An antibody Fv against a DUF1805 domain-containing protein

The antibody covers a surface of the DUF1805 domain-containing protein from Archaeoglobi formed by two N-terminal strands, the glycine turn between them, and neighbouring loops and helix. Charged and hydrophobic side chains lie close together here.

Target sequence: MLFQNKFMIEVEMLDVGGKKLLGLKVDLPNAPLLLLIHERLVVGCGYISVEAMEKVGNAACVVRGVRGFQDVSSAEIAELTSKAEELGVRRGMKVEEALEML

Starting antibody: VH: QVQLVESGGGVVRPGRSLRLSCAASGFTFSNHDMNWVRQAPGKGLEWVAYIRKDGSSKYYRDSVKGRFTISRDDSKNTLYLQMNSLRTEDTAVYYCARSPRLVIRFGFRQIEPTVWGLGTTVTVSS VL: DIVMTQSPLSLSVTPGEPASISCRSSQSLQEILGFMFVDWYLQKPGHSPQLLIYLGSNRDSGVPDRFSGSGSGTEYTLKISRVEAEDVGVYYCMQSLESPHTFGQGTKLEIK

This is the structural model for those sequences.
């Protein structure tokens, strides 16, 4: 059966920075929710609260201006938790660079 | 029928170059990450290089970094390996390989296996 | 680099008997949803490698159901429930969790 893709919830296996991870994309009326989930680092779109991630102790970072999985590898990290900083992640790094060094 | 066919192997002297090609058919080439894997005579398998489906990321084993370049031309359904400054240690059968792919949408699953080509032989000798 | 350590390196089996091949990885190959970034290959004499199992436990099309893959964490196993003469060759595990992708050393399976 063929899909009609009017809006979607999608999980895809991705390779970013030479690391396998799972991408989640949820279509919303204006801009999608995006997460990239690696065992050691979560990368979120602008909907994701770094403050909330910090409180629960996640290693997480946020990028902006992404519309799909293909945009993420070159996107620059805008915010991050202290646990992500301990892994060597910094503001202004590209996501691909951050994942490559893990 | 999913198919990967390598070509461009040969016998060359150390320090020379070769370009390998891999023709893909039977699947949407632009949806898949691609690899080169090699096997030296009497030895085990060794991954060489990877390229992401959009061509934006490439990774290499350390022993070939700076000498080999993986590339793809989606309009020709073809994967390439440019091998410069060849060494005797690069002697091997080279295989083109499609990475597995997993996509889940609205309860629909698409899981596509790894696929390998038949191989092309590269011999580097004086 | 993730090291894949395969055992045994050689195995002689009587036809009809089971065989088991292990790979140990230097770090976990399992992702959060339970997929395992391990493939298993058979290379028959004189042939290119043939995929048997991908993503840890998925049998490739046309692979007999006597082949199965399992594992968790750092331990992965290929089992052959009843070895046949056509199963002769070298078996490889491979991790694809991170670059560089790495193979085990190979396990040569022979018939007694």
């Amino acid at each position: 059966m063929l899909f009609q893709n009017k809006f979607m919830i999608e999980v895809e296996m991705l390779d970013v920075g030479g690391k396998k991870l799972l991408g989640l994309k949820v279509d919303l009326p204006n801009a999608p929710l995006l997460l990239l989930i690696h065992e050691r680092l979560v990368v979120g779109c602008g909907y994701i609260s770094v403050e909330a991630m910090e409180k629960v102790g996640n290693a997480a970072c946020v990028v902006r201006g992404v519309r799909g999985f293909q945009d993420v590898s070159s996107a620059e990290i805008a915010e991050l938790t202290s646990k992500a900083e301990e892994l060597g992640v910094r503001r202004g790094m590209k996501v691909e660079e951050a994942l490559e060094m893990l | 029928q999913v198919q990967l066919v390598e070509s461009g192997g040969g016998v060359v002297r150390p320090g020379r170059s070769l370009r390998l090609s891999c023709a893909a058919s039977g699947f949407t080439f632009s949806n898949h990450d691609m690899n080169w894997v090699r096997q030296a005579p009497g030895k085990g398998l060794e991954w060489v290089a990877y390229i992401r489906k959009d061509g934006s990321s490439k990774y290499y084993r350390d022993s070939v970094k700076g000498r080999f370049t993986i590339s793809r031309d989606d309009s020709k359904n073809t994967l390439y390996l440019q091998m410069n400054s060849l060494r005797t240690e690069d002697t091997a059968v080279y295989y083109c390989a499609r990475s597995p792919r997993l996509v889940i949408r609205f309860g629909f699953r698409q899981i596509e296996p790894t696929v390998w080509g038949l191989g092309t032989t590269v011999t580097v000798s004086s | 680099d993730i090291v894949m350590t395969q055992s045994p390196l050689s195995l002689s089996v009587t036809p009809g008997e089971p065989a088991s091949i292990s790979c140990r990885s230097s770090q976990s190959l399992q992702e959060i949803l339970g997929f395992m970034f391990v493939d298993w290959y058979l290379q028959k004499p004189g042939h290119s490698p043939q995929l048997l199992i991908y993503l840890g436990s998925n049998r490739d099309s046309g692979v007999p159901d006597r082949f199965s893959g399992s594992g968790s964490g750092t331990e992965y196993t290929l089992k052959i429930s009843r070895v046949e003469a056509e199963d002769v060759g070298v078996y490889y595990c491979m991790q694809s969790l991170e670059s560089p992708h790495t193979f085990g050393q190979g396990t040569k399976l022979e018939i007694k």

Numbering runs sequentially along each chain, and residues without a heavy-chain or light-chain label belong to the target. All structures and binding outcomes are computed, not measured.

The first variant changes light-chain serine 99 to isoleucine and light-chain histidine 101 to tyrosine, both in CDR-L3. Their original contacts are unknown because the starting antibody cannot be placed reliably. The variant is likely a better binder and becomes the parent sequence. The isoleucine rests against Gly18 and pairs with its backbone, while the tyrosine hydrogen-bonds to Asp15 and Lys20. Together they may anchor the loop at the target's turn.

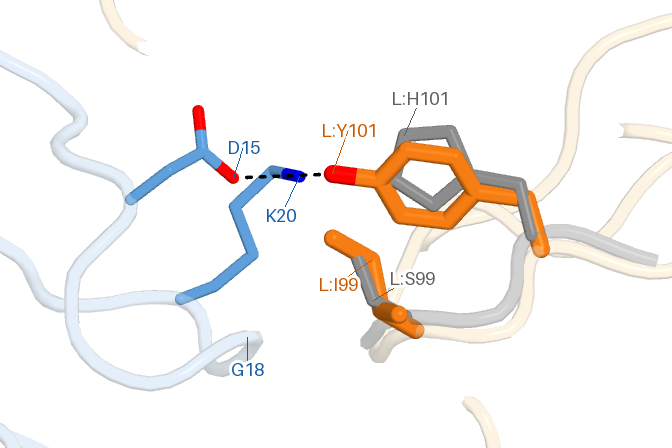
Light-chain serine 99 to isoleucine and histidine 101 to tyrosine, with old side chains gray, new ones orange, and target Asp15, Gly18 and Lys20 blue. These views use one predicted model apiece and draw its polar contacts as dashes; the text goes by what most predictions agree on, which may be fewer bonds.

Heavy-chain phenylalanine 106 to histidine alters a CDR-H3 residue whose backbone pairs with Ile9. Compared with the parent sequence, it produces tighter predicted binding and is kept. The smaller, more polar histidine makes the same backbone bond, so the contacts leave the gain unexplained.

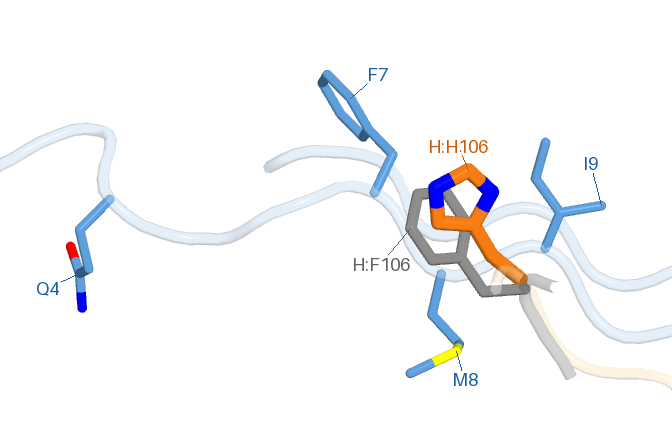
Heavy-chain phenylalanine 106 to histidine, with target Phe7, Met8 and Ile9.

Heavy-chain aspartate 33 to serine accompanies light-chain tyrosine 101 to alanine. The aspartate, in CDR-H1, lies near the like-charged Asp15, and the tyrosine bonds to Asp15 and Lys20. Modelling says the pair greatly weakens the interface, and it is dropped. No reliable placement remains, perhaps because losing the tyrosine outweighs any relief of repulsion.

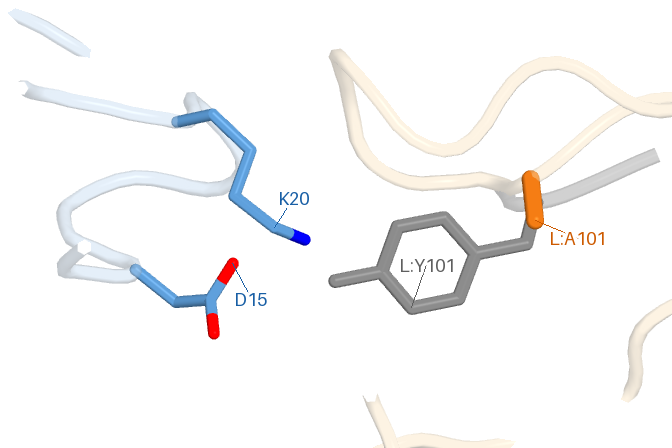
Light-chain tyrosine 101 to alanine, with target Asp15 and Lys20.

Light-chain leucine 97 to glycine changes a CDR-L3 residue paired with the Lys20 backbone. This is likely a better binder and is carried forward. Glycine only grazes Gly18 through Lys20, but light-chain Gln30 now bonds to the Lys20 backbone, heavy-chain Arg52 forms a salt bridge with Glu96, and heavy-chain Leu102 meets Met13. Light-chain Glu31 leaves the like-charged Glu39, while heavy-chain Arg101 loses its bridge to Glu12. A smaller, more flexible residue probably lets the interface resettle.

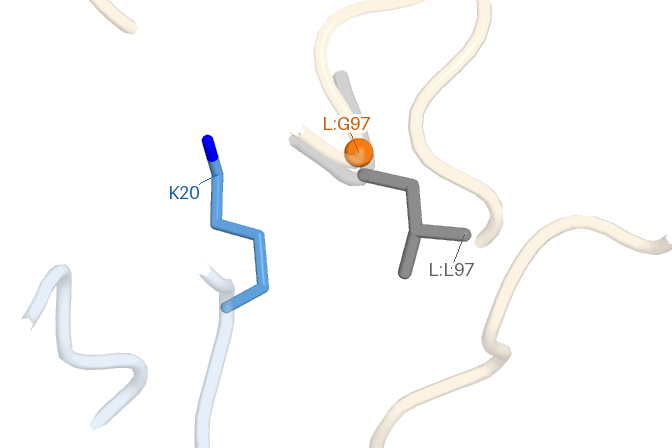
Light-chain leucine 97 to glycine, with target Lys20.

The next variant combines heavy-chain arginine 101 to lysine, heavy-chain isoleucine 104 to leucine and light-chain tyrosine 101 to tryptophan. The old residues respectively brush Met13, pair with the Val11 backbone and bond to Lys20. The combination produces looser predicted binding and is discarded. Lysine grazes Glu12 and leucine keeps the pairing while packing against Val11, but tryptophan finds no lasting partner and heavy-chain Tyr59 loses its packing against Gly18. The missing tyrosine hydroxyl is a plausible cause.

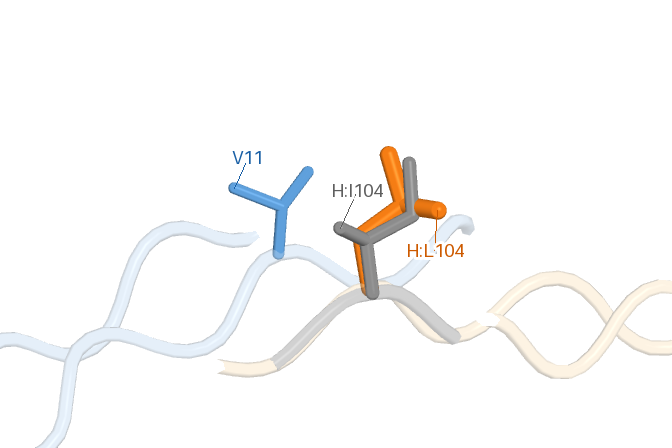
Heavy-chain isoleucine 104 to leucine, with target Val11.

Heavy-chain histidine 106 to phenylalanine comes with light-chain phenylalanine 37 to tryptophan, in CDR-L1. The former position touches Met8, the latter Met13 and Lys20. The modelled interface weakens greatly, so the parent sequence stands. The new phenylalanine contacts Asn5, Phe7, Met8 and the Ile9 backbone, and tryptophan retains its predecessor's partners. Despite some gains elsewhere, light-chain Gln30 loses its bonds to the Lys20 and Glu39 backbones, suggesting that added bulk displaces CDR-L1.

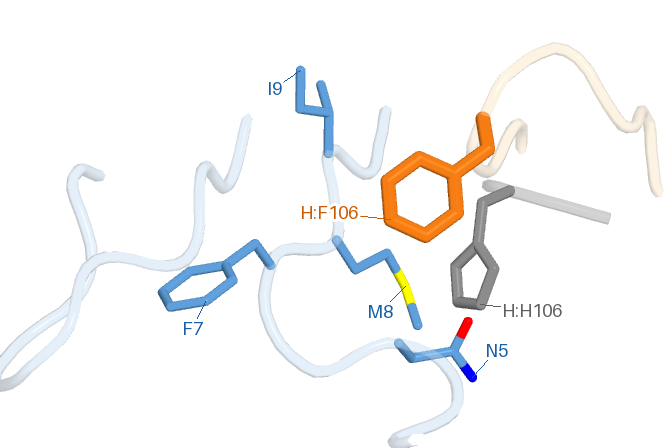
Heavy-chain histidine 106 to phenylalanine, with target Asn5, Phe7, Met8 and Ile9.

Heavy-chain aspartate 54 to asparagine neutralizes a CDR-H2 residue with no persistent target contact. The variant is likely a poorer binder and is not kept. Asparagine is equally unengaged, so direct contacts offer no explanation.

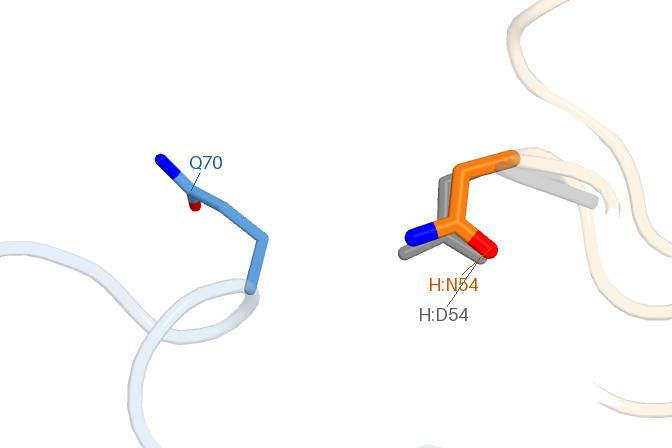
Heavy-chain aspartate 54 to asparagine, with target Gln70.

Heavy-chain proline 100 to leucine and heavy-chain arginine 101 to glutamate join light-chain serine 96 to valine. Proline and arginine skim Met13, and the serine backbone bonds to Lys20. The set produces much looser predicted binding and is dropped. Valine preserves that bond, but leucine makes no stable contact, glutamate approaches Glu12, and heavy-chain Arg52 loses its bridge to Glu96. Charge repulsion and the loss of proline's rigidity may both unsettle CDR-H3.

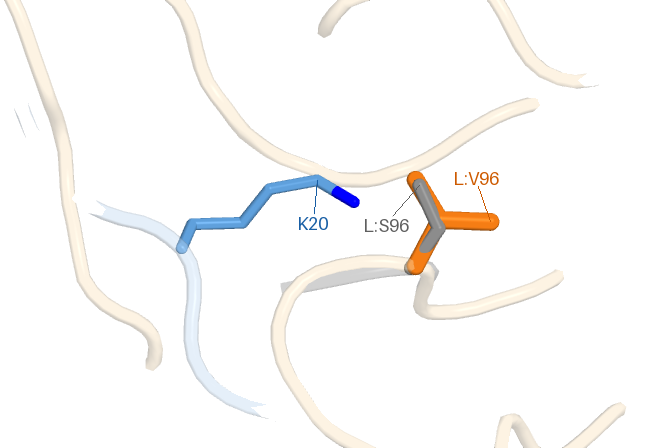
Light-chain serine 96 to valine, with target Lys20.

Heavy-chain aspartate 33 to histidine replaces the acid beside Asp15. Modelling leaves the interface about as strong as before, and the parent sequence is retained. Histidine lies against Asp15, which also gains a hydrogen bond from heavy-chain Tyr50. Removing the repulsion and adding this bond are apparently not enough.

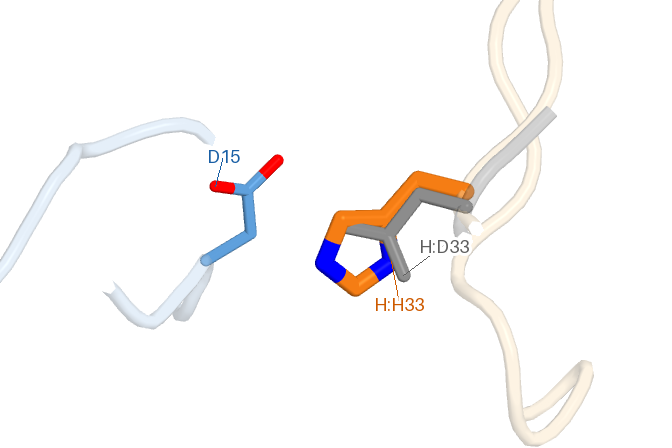
Heavy-chain aspartate 33 to histidine, with target Asp15.

Another variant carries heavy-chain serine 57 to phenylalanine, heavy-chain arginine 105 to glutamate and light-chain serine 96 to aspartate. The originals respectively hydrogen-bond to Glu96, form a salt bridge with Glu10 while touching Met8, and bond to Lys20. It is likely a poorer binder and is set aside. Phenylalanine trades the hydrogen bond for packing against Gly17, Gly18 and Glu96, glutamate faces Glu10, and aspartate keeps the Lys20 bond. Heavy-chain Tyr59 also loses Glu100. Poorer pairing with the target's acids probably contributes.

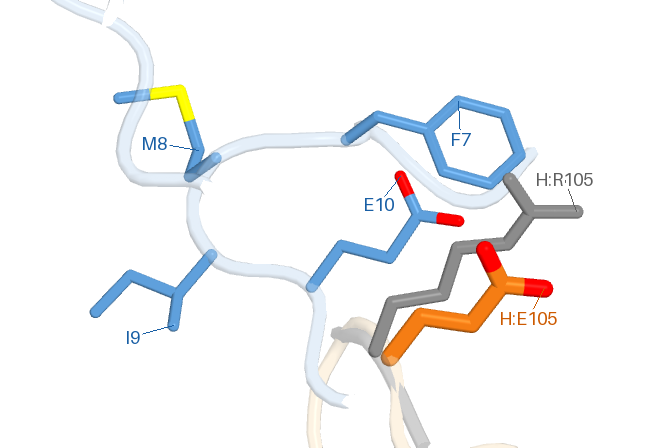
Heavy-chain arginine 105 to glutamate, with target Met8 and Glu10.

Heavy-chain aspartate 33 to asparagine is combined with heavy-chain leucine 102 to isoleucine and light-chain phenylalanine 35 to tyrosine. The aspartate neighbours Asp15, the leucine holds Met13 by packing and backbone pairing, and the phenylalanine has no regular partner. The variant produces tighter predicted binding and becomes the parent sequence. Asparagine and heavy-chain Tyr50 now hydrogen-bond to Asp15, while contacts at the other mutated sites are unchanged. Since histidine also recruits that tyrosine without benefit, asparagine's own bond may matter, although no variant isolates it.

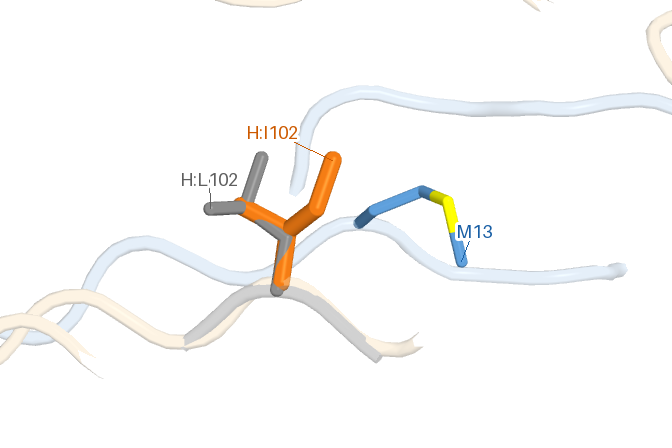
Heavy-chain leucine 102 to isoleucine, with target Met13.

Heavy-chain histidine 106 to leucine accompanies light-chain glutamine 30 to threonine and light-chain glutamate 98 to aspartate. Histidine engages Met8 and Ile9, glutamine the Lys20 and Glu39 backbones, and glutamate Lys19. Modelling says these mutations greatly weaken the interface, and they are discarded. The antibody no longer settles convincingly on the target, so any cause is uncertain, though the shorter light-chain side chains may fail to reach their partners.

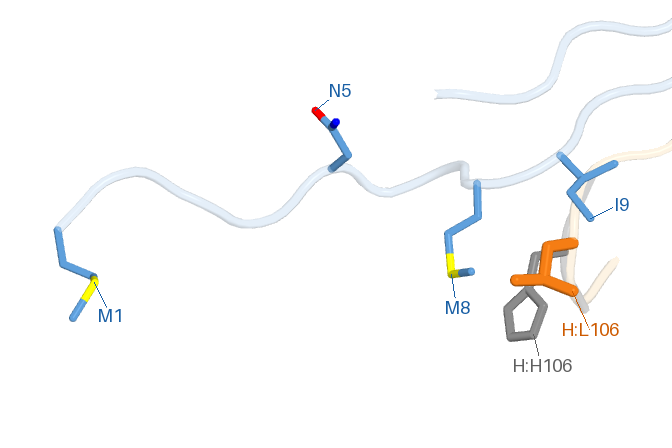
Heavy-chain histidine 106 to leucine, with target Asn5, Met8 and Ile9.

Heavy-chain isoleucine 102 to phenylalanine and heavy-chain histidine 106 to phenylalanine alter the residues holding Met13 and the Met8–Ile9 segment. The variant is likely a much poorer binder and is dropped. The Met13 contacts survive, but heavy-chain Phe106 shifts to Phe7, light-chain Gln30 releases Glu39, and light-chain Leu33 leaves Val11. The larger rings may disturb the fit along the strand.

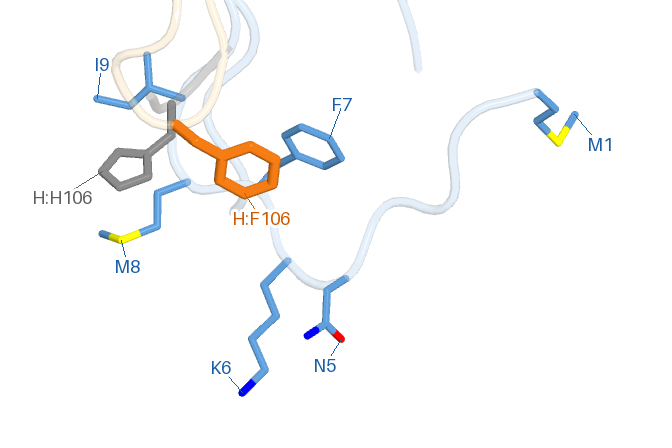
Heavy-chain histidine 106 to phenylalanine, with target Phe7, Met8 and Ile9.

Heavy-chain arginine 52 to serine is paired with heavy-chain histidine 106 to phenylalanine. The arginine links CDR-H2 to Ser73, Glu96 and the Asp15 backbone, while the histidine engages Met8 and Ile9. The pair produces much looser predicted binding and is not kept. Serine holds none of arginine's partners, phenylalanine retains only the Ile9 pairing, and heavy-chain Tyr50 loses its Asp15 bond. Losing the long, charged arginine probably adds to the cost already seen for phenylalanine.

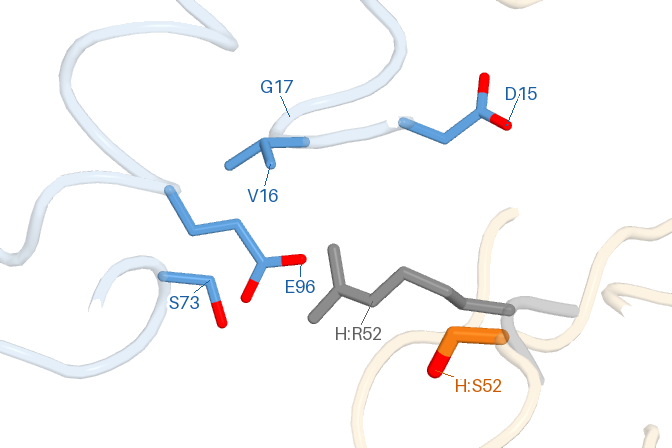
Heavy-chain arginine 52 to serine, with target Asp15, Ser73 and Glu96.

Heavy-chain tyrosine 59 to isoleucine joins light-chain glutamine 30 to tyrosine and light-chain tyrosine 101 to asparagine. The heavy-chain tyrosine spans Gly17, Gly18, Glu96 and Glu100; both light-chain residues bond to Lys20, and the glutamine also to Glu39. The modelled interface weakens greatly, and the parent sequence stands. Isoleucine scarcely reaches Gly18, the new tyrosine leans on His38 and Glu39, and asparagine is unengaged. Lost hydrogen bonding at each site is the likely reason.

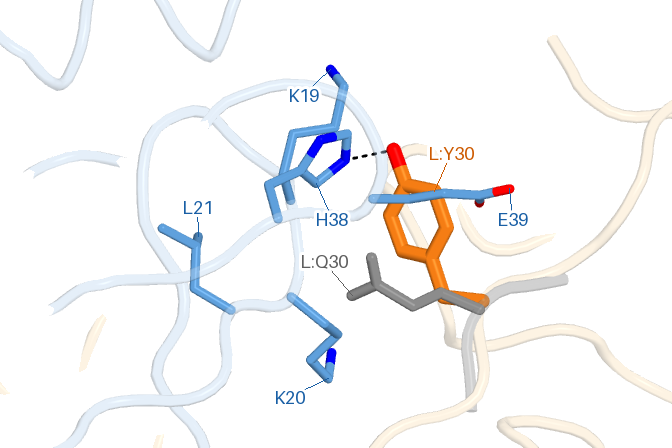
Light-chain glutamine 30 to tyrosine, with target Lys20, His38 and Glu39.

The best design carries heavy-chain Asn33, Ile102 and His106 with light-chain Tyr35, Gly97, Ile99 and Tyr101. It is predicted to bind far better than the starting antibody, with moderate confidence in the modelled interface.

Final sequence: VH: QVQLVESGGGVVRPGRSLRLSCAASGFTFSNHNMNWVRQAPGKGLEWVAYIRKDGSSKYYRDSVKGRFTISRDDSKNTLYLQMNSLRTEDTAVYYCARSPRIVIRHGFRQIEPTVWGLGTTVTVSS VL: DIVMTQSPLSLSVTPGEPASISCRSSQSLQEILGYMFVDWYLQKPGHSPQLLIYLGSNRDSGVPDRFSGSGSGTEYTLKISRVEAEDVGVYYCMQSGEIPYTFGQGTKLEIK

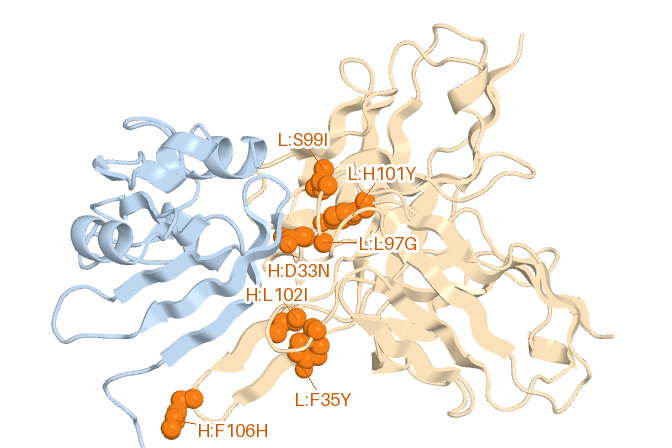
The final complex, with the target pale blue, the antibody pale orange, and side chains that differ from the start as orange spheres.

The predictions favor a CDR-H3 that extends the target's sheet, with heavy-chain Ile102, Ile104 and His106 pairing with the backbones of Met13, Val11 and Ile9. The target's acids suit bases and hydrogen-bond donors: heavy-chain Arg105 for Glu10, heavy-chain Lys53 for Glu12, heavy-chain Asn33 and Tyr50 for target Asp15, and heavy-chain Arg52, Ser57 and Tyr59 around target Glu96 and Glu100. Near the turn and Lys20, the favored light chain offers isoleucine at 99, glycine at 97, and hydrogen-bonding glutamine at 30 and tyrosine at 101, while its hydrophobic residues 32, 33 and 37 cover the strands.

The predictions disfavor phenylalanine at heavy-chain 106 and asparagine at heavy-chain 54. With less certainty, because those mutations come in groups, they also argue against acids facing Glu10 or Glu12, bulkier rings beside Met13, and replacements for the polar side chains that reach the target's turn and helix.